# Side-chain changes in a minibinder against an anti-sigma factor antagonist

The binder covers a largely helical surface on an anti-sigma factor antagonist from Eubacteriales. One target helix begins at a pair of serines and continues through leucines, isoleucines, an arginine and a lysine. Beside it lie the end of another helix and a loop with exposed nonpolar side chains.

Target sequence: MNMIETDCGTYIRLMVEGRIDVTTSPKLQAQILSCFQKKNELVIDFLNVEYISSAGLRALLIGQKTAISKRGNMKLVNVNDTVMHVLKMSGFQNILNIEA

Starting binder, 93 residues: MEEVKKEIIERIDDAEDDILEKAAEELGEENAEKAYEALFSVFEGLNIKERISEYSDDEDEVKEVILDIMEEAFDRFDKKIEKKIEKKEKKKQ

A model of the two together, with the target as the first chain:
């Protein structure tokens, strides 16, 4: 799993590539929290993410709580149909900001 | 709101116990991913957003309550799985 962070001025764009699973989710969680130490607005780019496990969903939940505590925002973009289905079947669409 | 939140958490907690009893009978020492998939089905089946929305028109408040419920449910489930693994390890000794 690779992550590329880009400073976009008012927000950070975090591109994630590969699989988000139990072995990679701790790094994703740490990177999201690191981004929120720098700015209050985060866009996570899912263009190259084909799979997300329960551990990955947990990392996103913690990221969303962090965004709210900082009065900021965390938005997911470029989510494919497979990952979107997982988010909807788990009820995470009710707590996440997801761009179609 | 606090009463409905507590009721939902208790229902999820009961479902978590049932999931892990069934997993022990069917799955053995398999990884926890299937157990979490079953937990996600419980979240969907309880219509949590619809229930919480009956008590507030504030979308941000509803979202925060749902987040709190899901986080509590995850934290409890993690502990239950950890305890189940510990029991299996003791029986092997």
């Amino acid at each position: 799993m690779n992550m590329i962070e880009t400073d976009c001025g008012t927000y950070i764009r975090l591109m994630v590539e590969g699989r988000i699973d139990v072995t990679t989710s701790p790094k994703l969680q740490a990177q999201i929290l690191s981004c929120f130490q720098k700015k209050n607005e985060l866009v996570i780019d899912f263009l190259n993410v084909e799979y997300i496990s329960s551990a990955g969903l947990r990392a996103l939940l913690i990221g969303q709580k962090t965004a709210i505590s900082k009065r900021g925002n965390m938005k997911l973009v470029n989510v494919n149909d497979t990952v979107m289905h997982v988010l909807k079947m788990s009820g995470f669409q009710n707590i996440l900001n997801i761009e179609a | 709101m606090e009463e409905v939140k507590k009721e939902i958490i208790e229902r999820i907690d009961d479902a978590e116990d049932d999931i892990l009893e069934k997993a022990a009978e069917e799955l053995g020492e398999e990884n926890a991913e299937k157990a979490y998939e079953a937990l996600f089905s419980v979240f969907e089946g309880l219509n949590i957003k619809e229930r919480i929305s009956e008590y507030s028109d504030d979308e941000d408040e509803v979202k925060e309550v749902i987040l709190d419920i899901m986080e509590e449910a995850f934290d409890r489930f993690d502990k239950k799985i950890e305890k189940k693994i510990e029991k299996k390890e003791k029986k092997k000794q």

The binder meets this surface mainly with helices 2 and 4, while helix 3 reaches the loop. Each step makes one change to the parent sequence, the best design so far, and is judged against it. All structures and outcomes are computed, not measured, with each variant rated on how its modelled interface looks.

## Binder helices 2 and 3 at the serine pair and the loop

Step 1, E33->T, is predicted to be damaging. In the parent sequence, binder E33 on helix 2 rests against target S53 and S54 and hydrogen bonds to S54, including its backbone. Threonine keeps no steady contact with the target. It is probably too short to reach the start of the target helix, where exposed backbone NH groups suit a carboxylate.

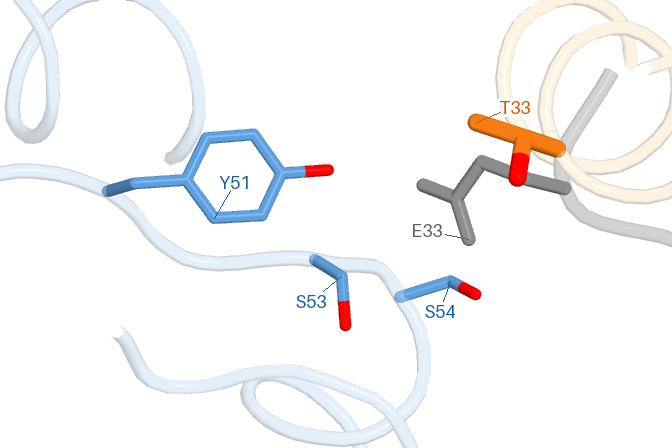
The change E33->T beside target Y51, S53 and S54, with the old side chain in gray, the new one in orange and target residues in blue. The close-ups each come from a single predicted structure, whose polar contacts are dashed; a bond that most other predictions lack is treated as absent in the text.

In step 2, F43->Q leaves predicted affinity about the same. Both side chains at this helix 2 position only graze target S90, so the ring appears to have little interface role to lose. The parent sequence stays.

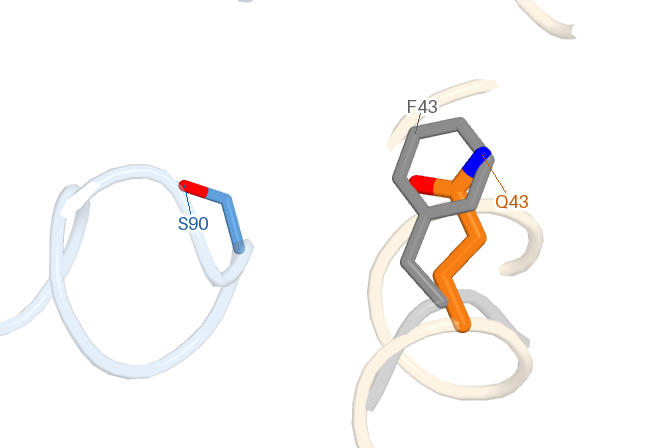
Binder F43->Q next to target S90.

With K49->F in step 3, predicted affinity rises. Lysine and phenylalanine on helix 3 both lie against target N94, but a flat ring may offer the amide a broader, less mobile surface. The fit also shifts elsewhere. Binder F40, E44 and K63 gain contacts with target F92, G91 and I68, respectively. Binder E71 stops packing against target L61 and K65, and binder F74 leaves target F92. This variant becomes the parent sequence.

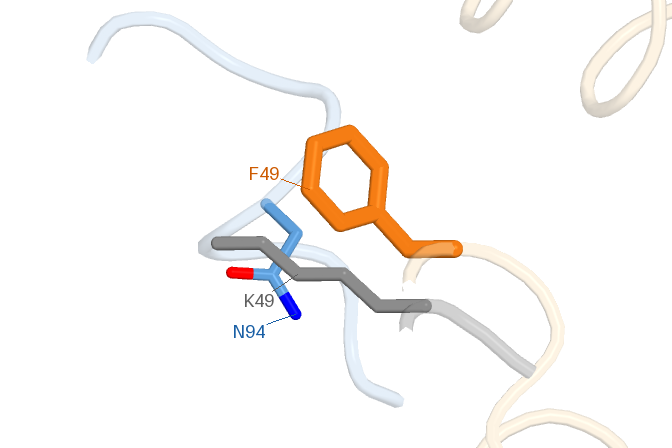
Position 49 of the binder, changed from K to F, with target N94.

Step 4 makes E33->Q, and the variant is less likely to bind, by the model. Glutamine matches glutamate in length, yet it only brushes target S53 and S54 and forms neither hydrogen bond. Binder Y36 also loses its contact with target S54. Reach alone therefore seems insufficient, which points to a role for the negative charge.

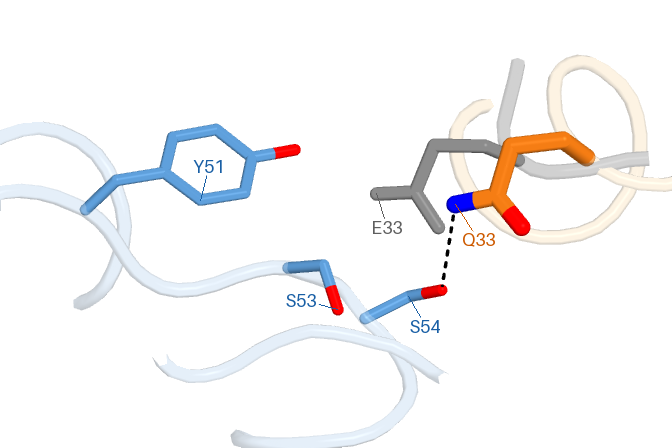
Binder E33->Q near target Y51, S53 and S54.

The change in step 5, F49->Y, is predicted to be tolerated. Tyrosine lies against target N94 as phenylalanine does, and its hydroxyl finds no new partner. A few helix 2 contacts drop away without an evident cost. Either ring appears to serve, and F49 is retained.

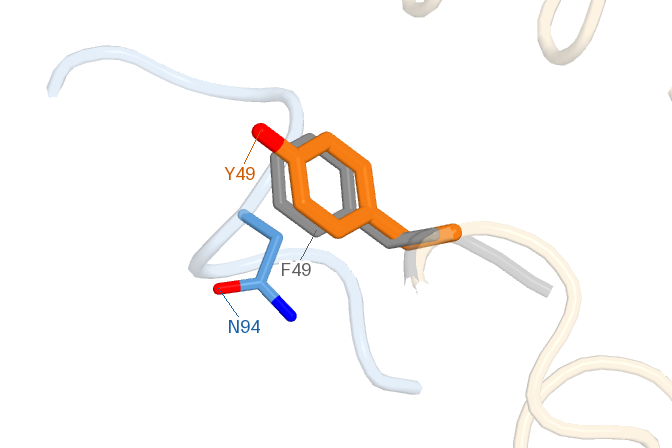
The F49->Y change alongside target N94.

For F49->L in step 6, predicted affinity is lower. Leucine makes only a glancing contact with target N94, suggesting that this site favors a ring over a branched nonpolar group. Binder E33 also shifts, giving up its hydrogen bonds to target S54 for one to the backbone of target V22. That places it near the like charge of target D21, which may add to the penalty.

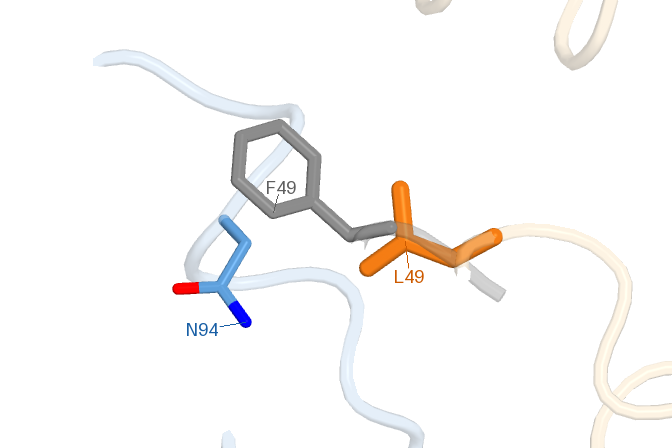
Binder F49->L shown with target N94.

## Binder helix 4 at the loop, and the length of helix 2

Step 7, K63->M, lowers predicted affinity. On helix 4, methionine touches the same target residues as lysine, I68 and I95, while binder L67 loses its contact with target I95. A nonpolar side chain would seem to suit two isoleucines, and the contacts do not clearly explain the result.

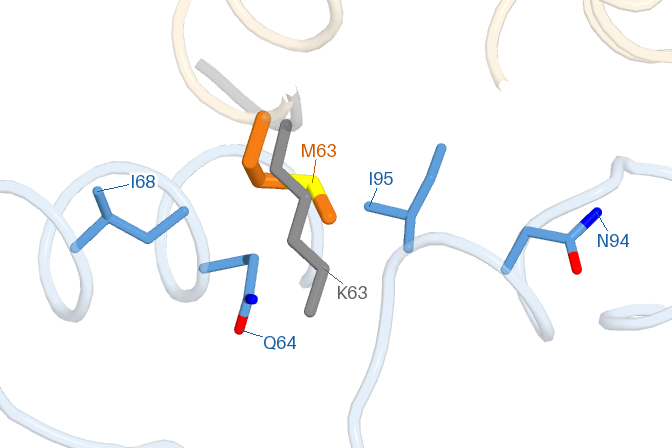
Binder K63->M among target Q64, I68, N94 and I95.

In step 8, S41->E is predicted to be damaging. Binder S41 on helix 2 sits just within reach of target M89, whereas glutamate has no stable contact. Along the same helix, binder E33, Y36 and E44 lose their packing against target S53, S54 and G91, respectively. The larger, charged group may unsettle the helix, although the same losses carry no evident cost in step 5.

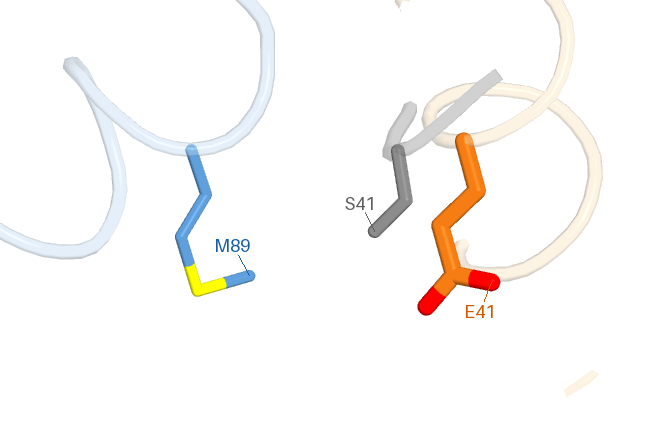
The S41->E change near target M89.

Predicted affinity falls sharply with E33->K in step 9. Lysine only skims target Y51 and S54, and the hydrogen bonds of the glutamate are gone. The start of a helix carries partial positive charge, so a cation is a poor match. This would explain why reversing the charge costs more than removing it with threonine or glutamine.

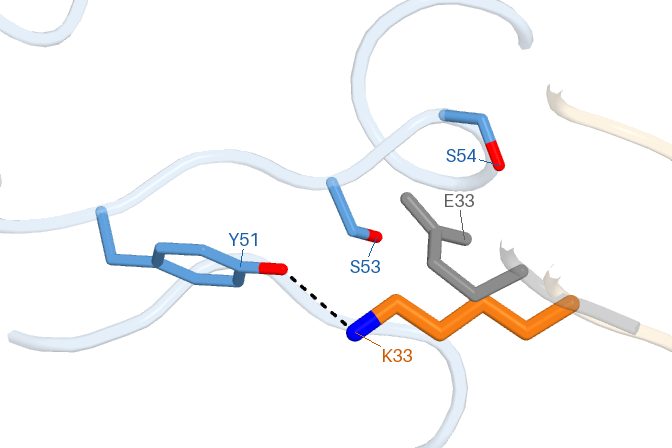
Binder E33->K with target Y51, S53 and S54.

Step 10, F43->T, has a neutral predicted effect. Threonine lightly touches target S90 and F92, where phenylalanine grazes S90 alone, and binder M70 loses its contact with target I95. Together with the glutamine variant, this marks position 43 as permissive. F43 remains in the parent sequence.

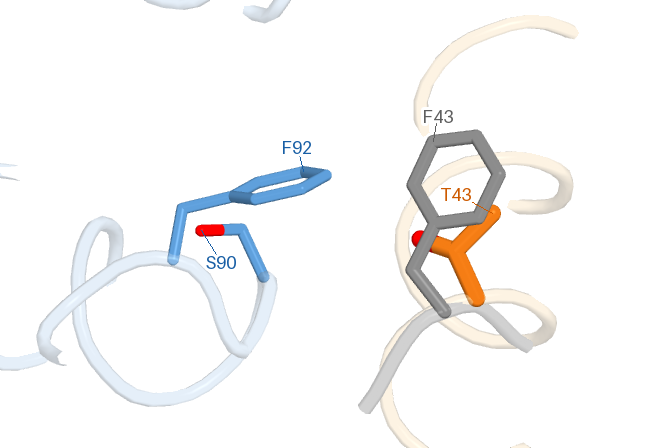
Binder F43->T beside target S90 and F92.

## Binder helices 2 and 4 along the target helix

After F74->D in step 11, the design is less likely to bind, by the model. Binder F74 on helix 4 lies against target R58. Aspartate keeps that contact and adds a salt bridge, but binder K63 and M70 both lose contact with target I95. Since binder D75 and D78 pair with this arginine from the outset, another acid may add little while removing useful nonpolar surface.

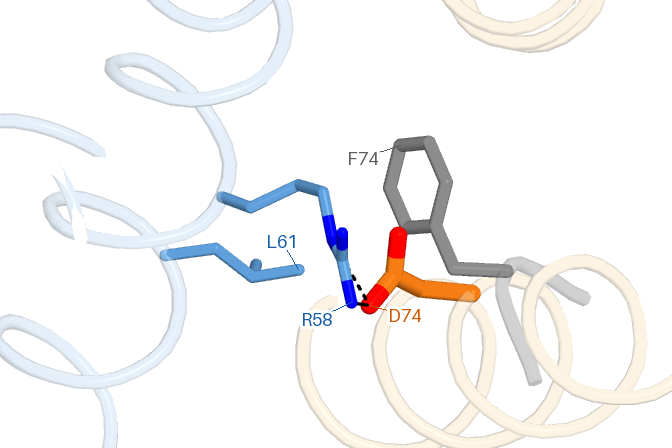
The F74->D change with target R58 and L61.

Step 12 introduces Y36->N, and predicted affinity is lower. The tyrosine on helix 2 rests on target S54, but asparagine only brushes target S54 and R58. Binder E44 also loses its contact with target G91. The small amide probably cannot replace the surface of the ring.

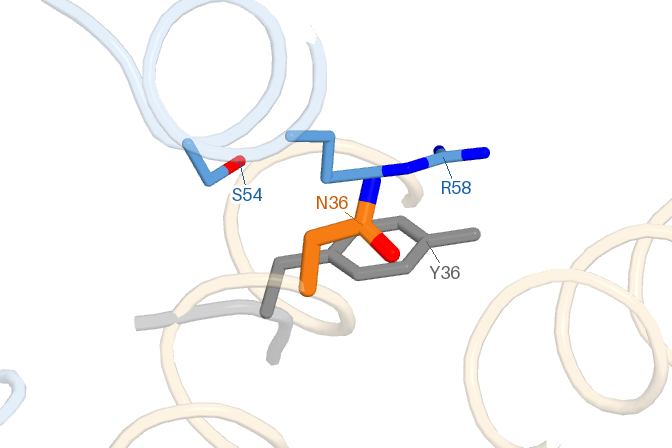
Binder Y36->N near target S54 and R58.

In step 13, L67->F is predicted to be strongly damaging. Binder L67 on helix 4 nestles among target L61, Q64, K65 and I95. Phenylalanine touches all of these and also reaches target I68, which binder E64 no longer contacts. The likely cause is crowding, with a rigid ring too large for a space that fits leucine.

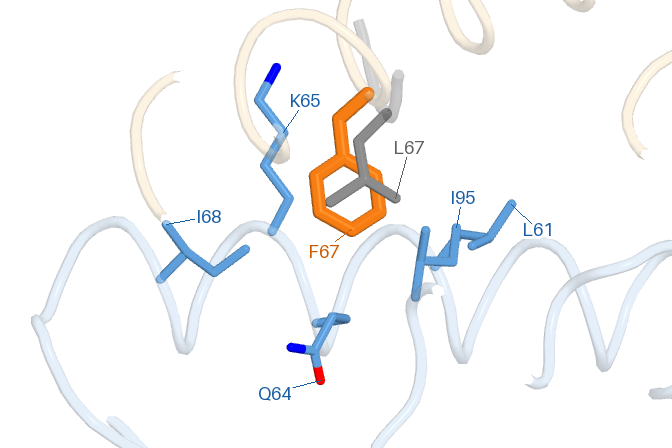
Binder L67->F surrounded by target L61, Q64, K65, I68 and I95.

Predicted affinity holds steady with E64->Y in step 14. Glutamate at this helix 4 position touches target I68, and tyrosine extends the contact to target K65. Meanwhile, binder K63 loses target I68 and binder E33 loses target S53. The ring may simply trade one contact for another, and it is not carried forward.

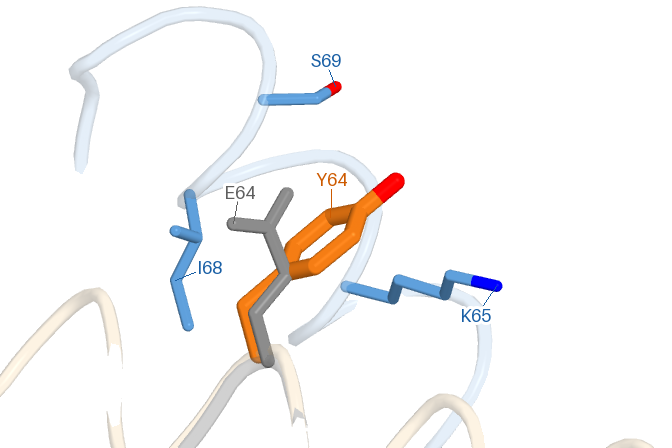
The E64->Y change beside target K65, I68 and S69.

Step 15, F40->A, is predicted to be tolerated. Binder F40 on helix 2 packs against target S54, L57, S90 and F92, while alanine only grazes target S54, M89 and S90. Binder E33 also loses its hydrogen bonds to target S54. New contacts may compensate, as binder Y36 reaches target A55 and binder E71 reaches target L61 and I62. With no net gain, the parent sequence keeps F40.

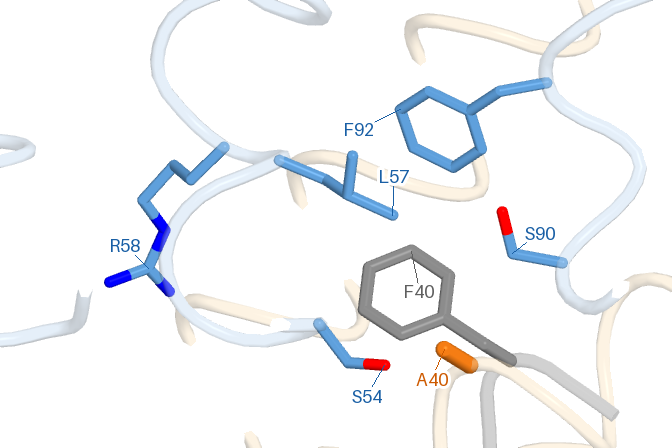
Binder F40->A with target S54, L57, R58, S90 and F92.

With F74->L in step 16, predicted affinity rises substantially. Leucine lies against target R58 as phenylalanine does. The main difference is at binder E71, which now packs against target L61, I62 and K65, although binder M70 loses target I95. A smaller side chain that remains nonpolar may let helix 4 settle more closely while covering the arginine's hydrocarbon stem, which aspartate would do poorly. This variant becomes the parent sequence.

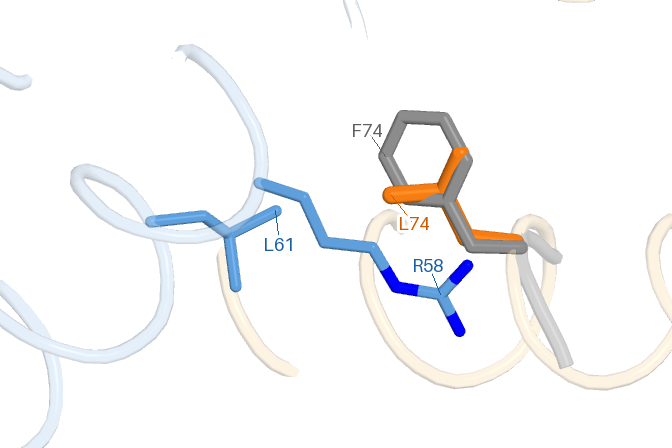
Binder F74->L next to target R58 and L61.

Step 17, Y36->V, gives a design that is less likely to bind, by the model. Valine still touches target S54, and binder E33 gains a hydrogen bond to target S53, but the salt bridge between binder D75 and target R58 is lost. As with asparagine, a smaller side chain seems unable to stand in for tyrosine. Y36 is retained.

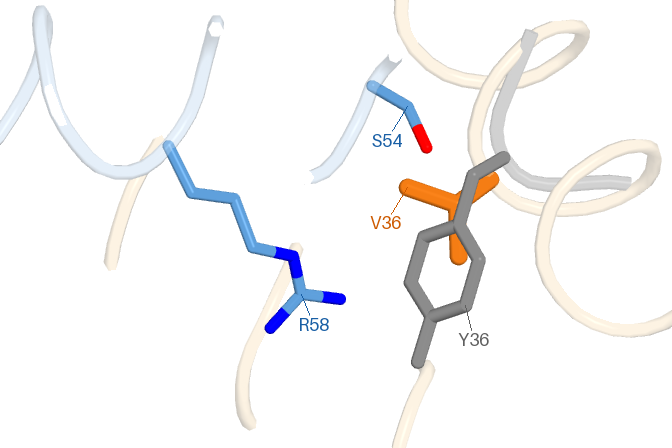
The Y36->V change with target S54 and R58.

## The resulting complex

The best design is the step 16 variant, K49->F/F74->L. Its predicted affinity is far higher than that of the starting binder, and its interface is modelled with confidence.

Final sequence: MEEVKKEIIERIDDAEDDILEKAAEELGEENAEKAYEALFSVFEGLNIFERISEYSDDEDEVKEVILDIMEEALDRFDKKIEKKIEKKEKKKQ

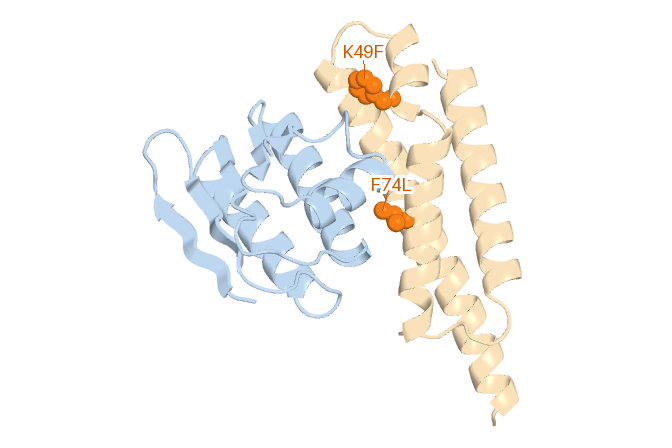
The whole final complex, with the target in pale blue, the binder in pale orange and the side chains that differ from the start as orange spheres.

## What this target wants from a binder

At target S53 and S54, the predictions favor glutamate at binder position 33, able to hydrogen bond to the start of the helix, with a large side chain such as tyrosine at position 36. At target N94, they favor an aromatic ring at position 49, either phenylalanine or tyrosine.

Along the target helix, leucine is the preferred side chain among those tried at binder positions 67 and 74. The former fits among target L61, Q64, K65 and I95, and the latter lies against target R58. In the final model, binder D75 and D78 form salt bridges with target R58, binder D68 and E71 pair with target K65, and binder M70 covers target L61 and F92, though none of these binder residues is tested by a change. Binder positions 40, 43 and 64 accept the replacements tried.

The predictions most strongly disfavor a positive charge at binder position 33 and a bulky ring at 67. They also weigh against neutral residues at 33, small side chains at 36, glutamate at 41, lysine or leucine at 49, methionine in place of lysine at 63, and aspartate at 74. On this surface, side-chain size and chemistry appear to matter more than simply adding contacts.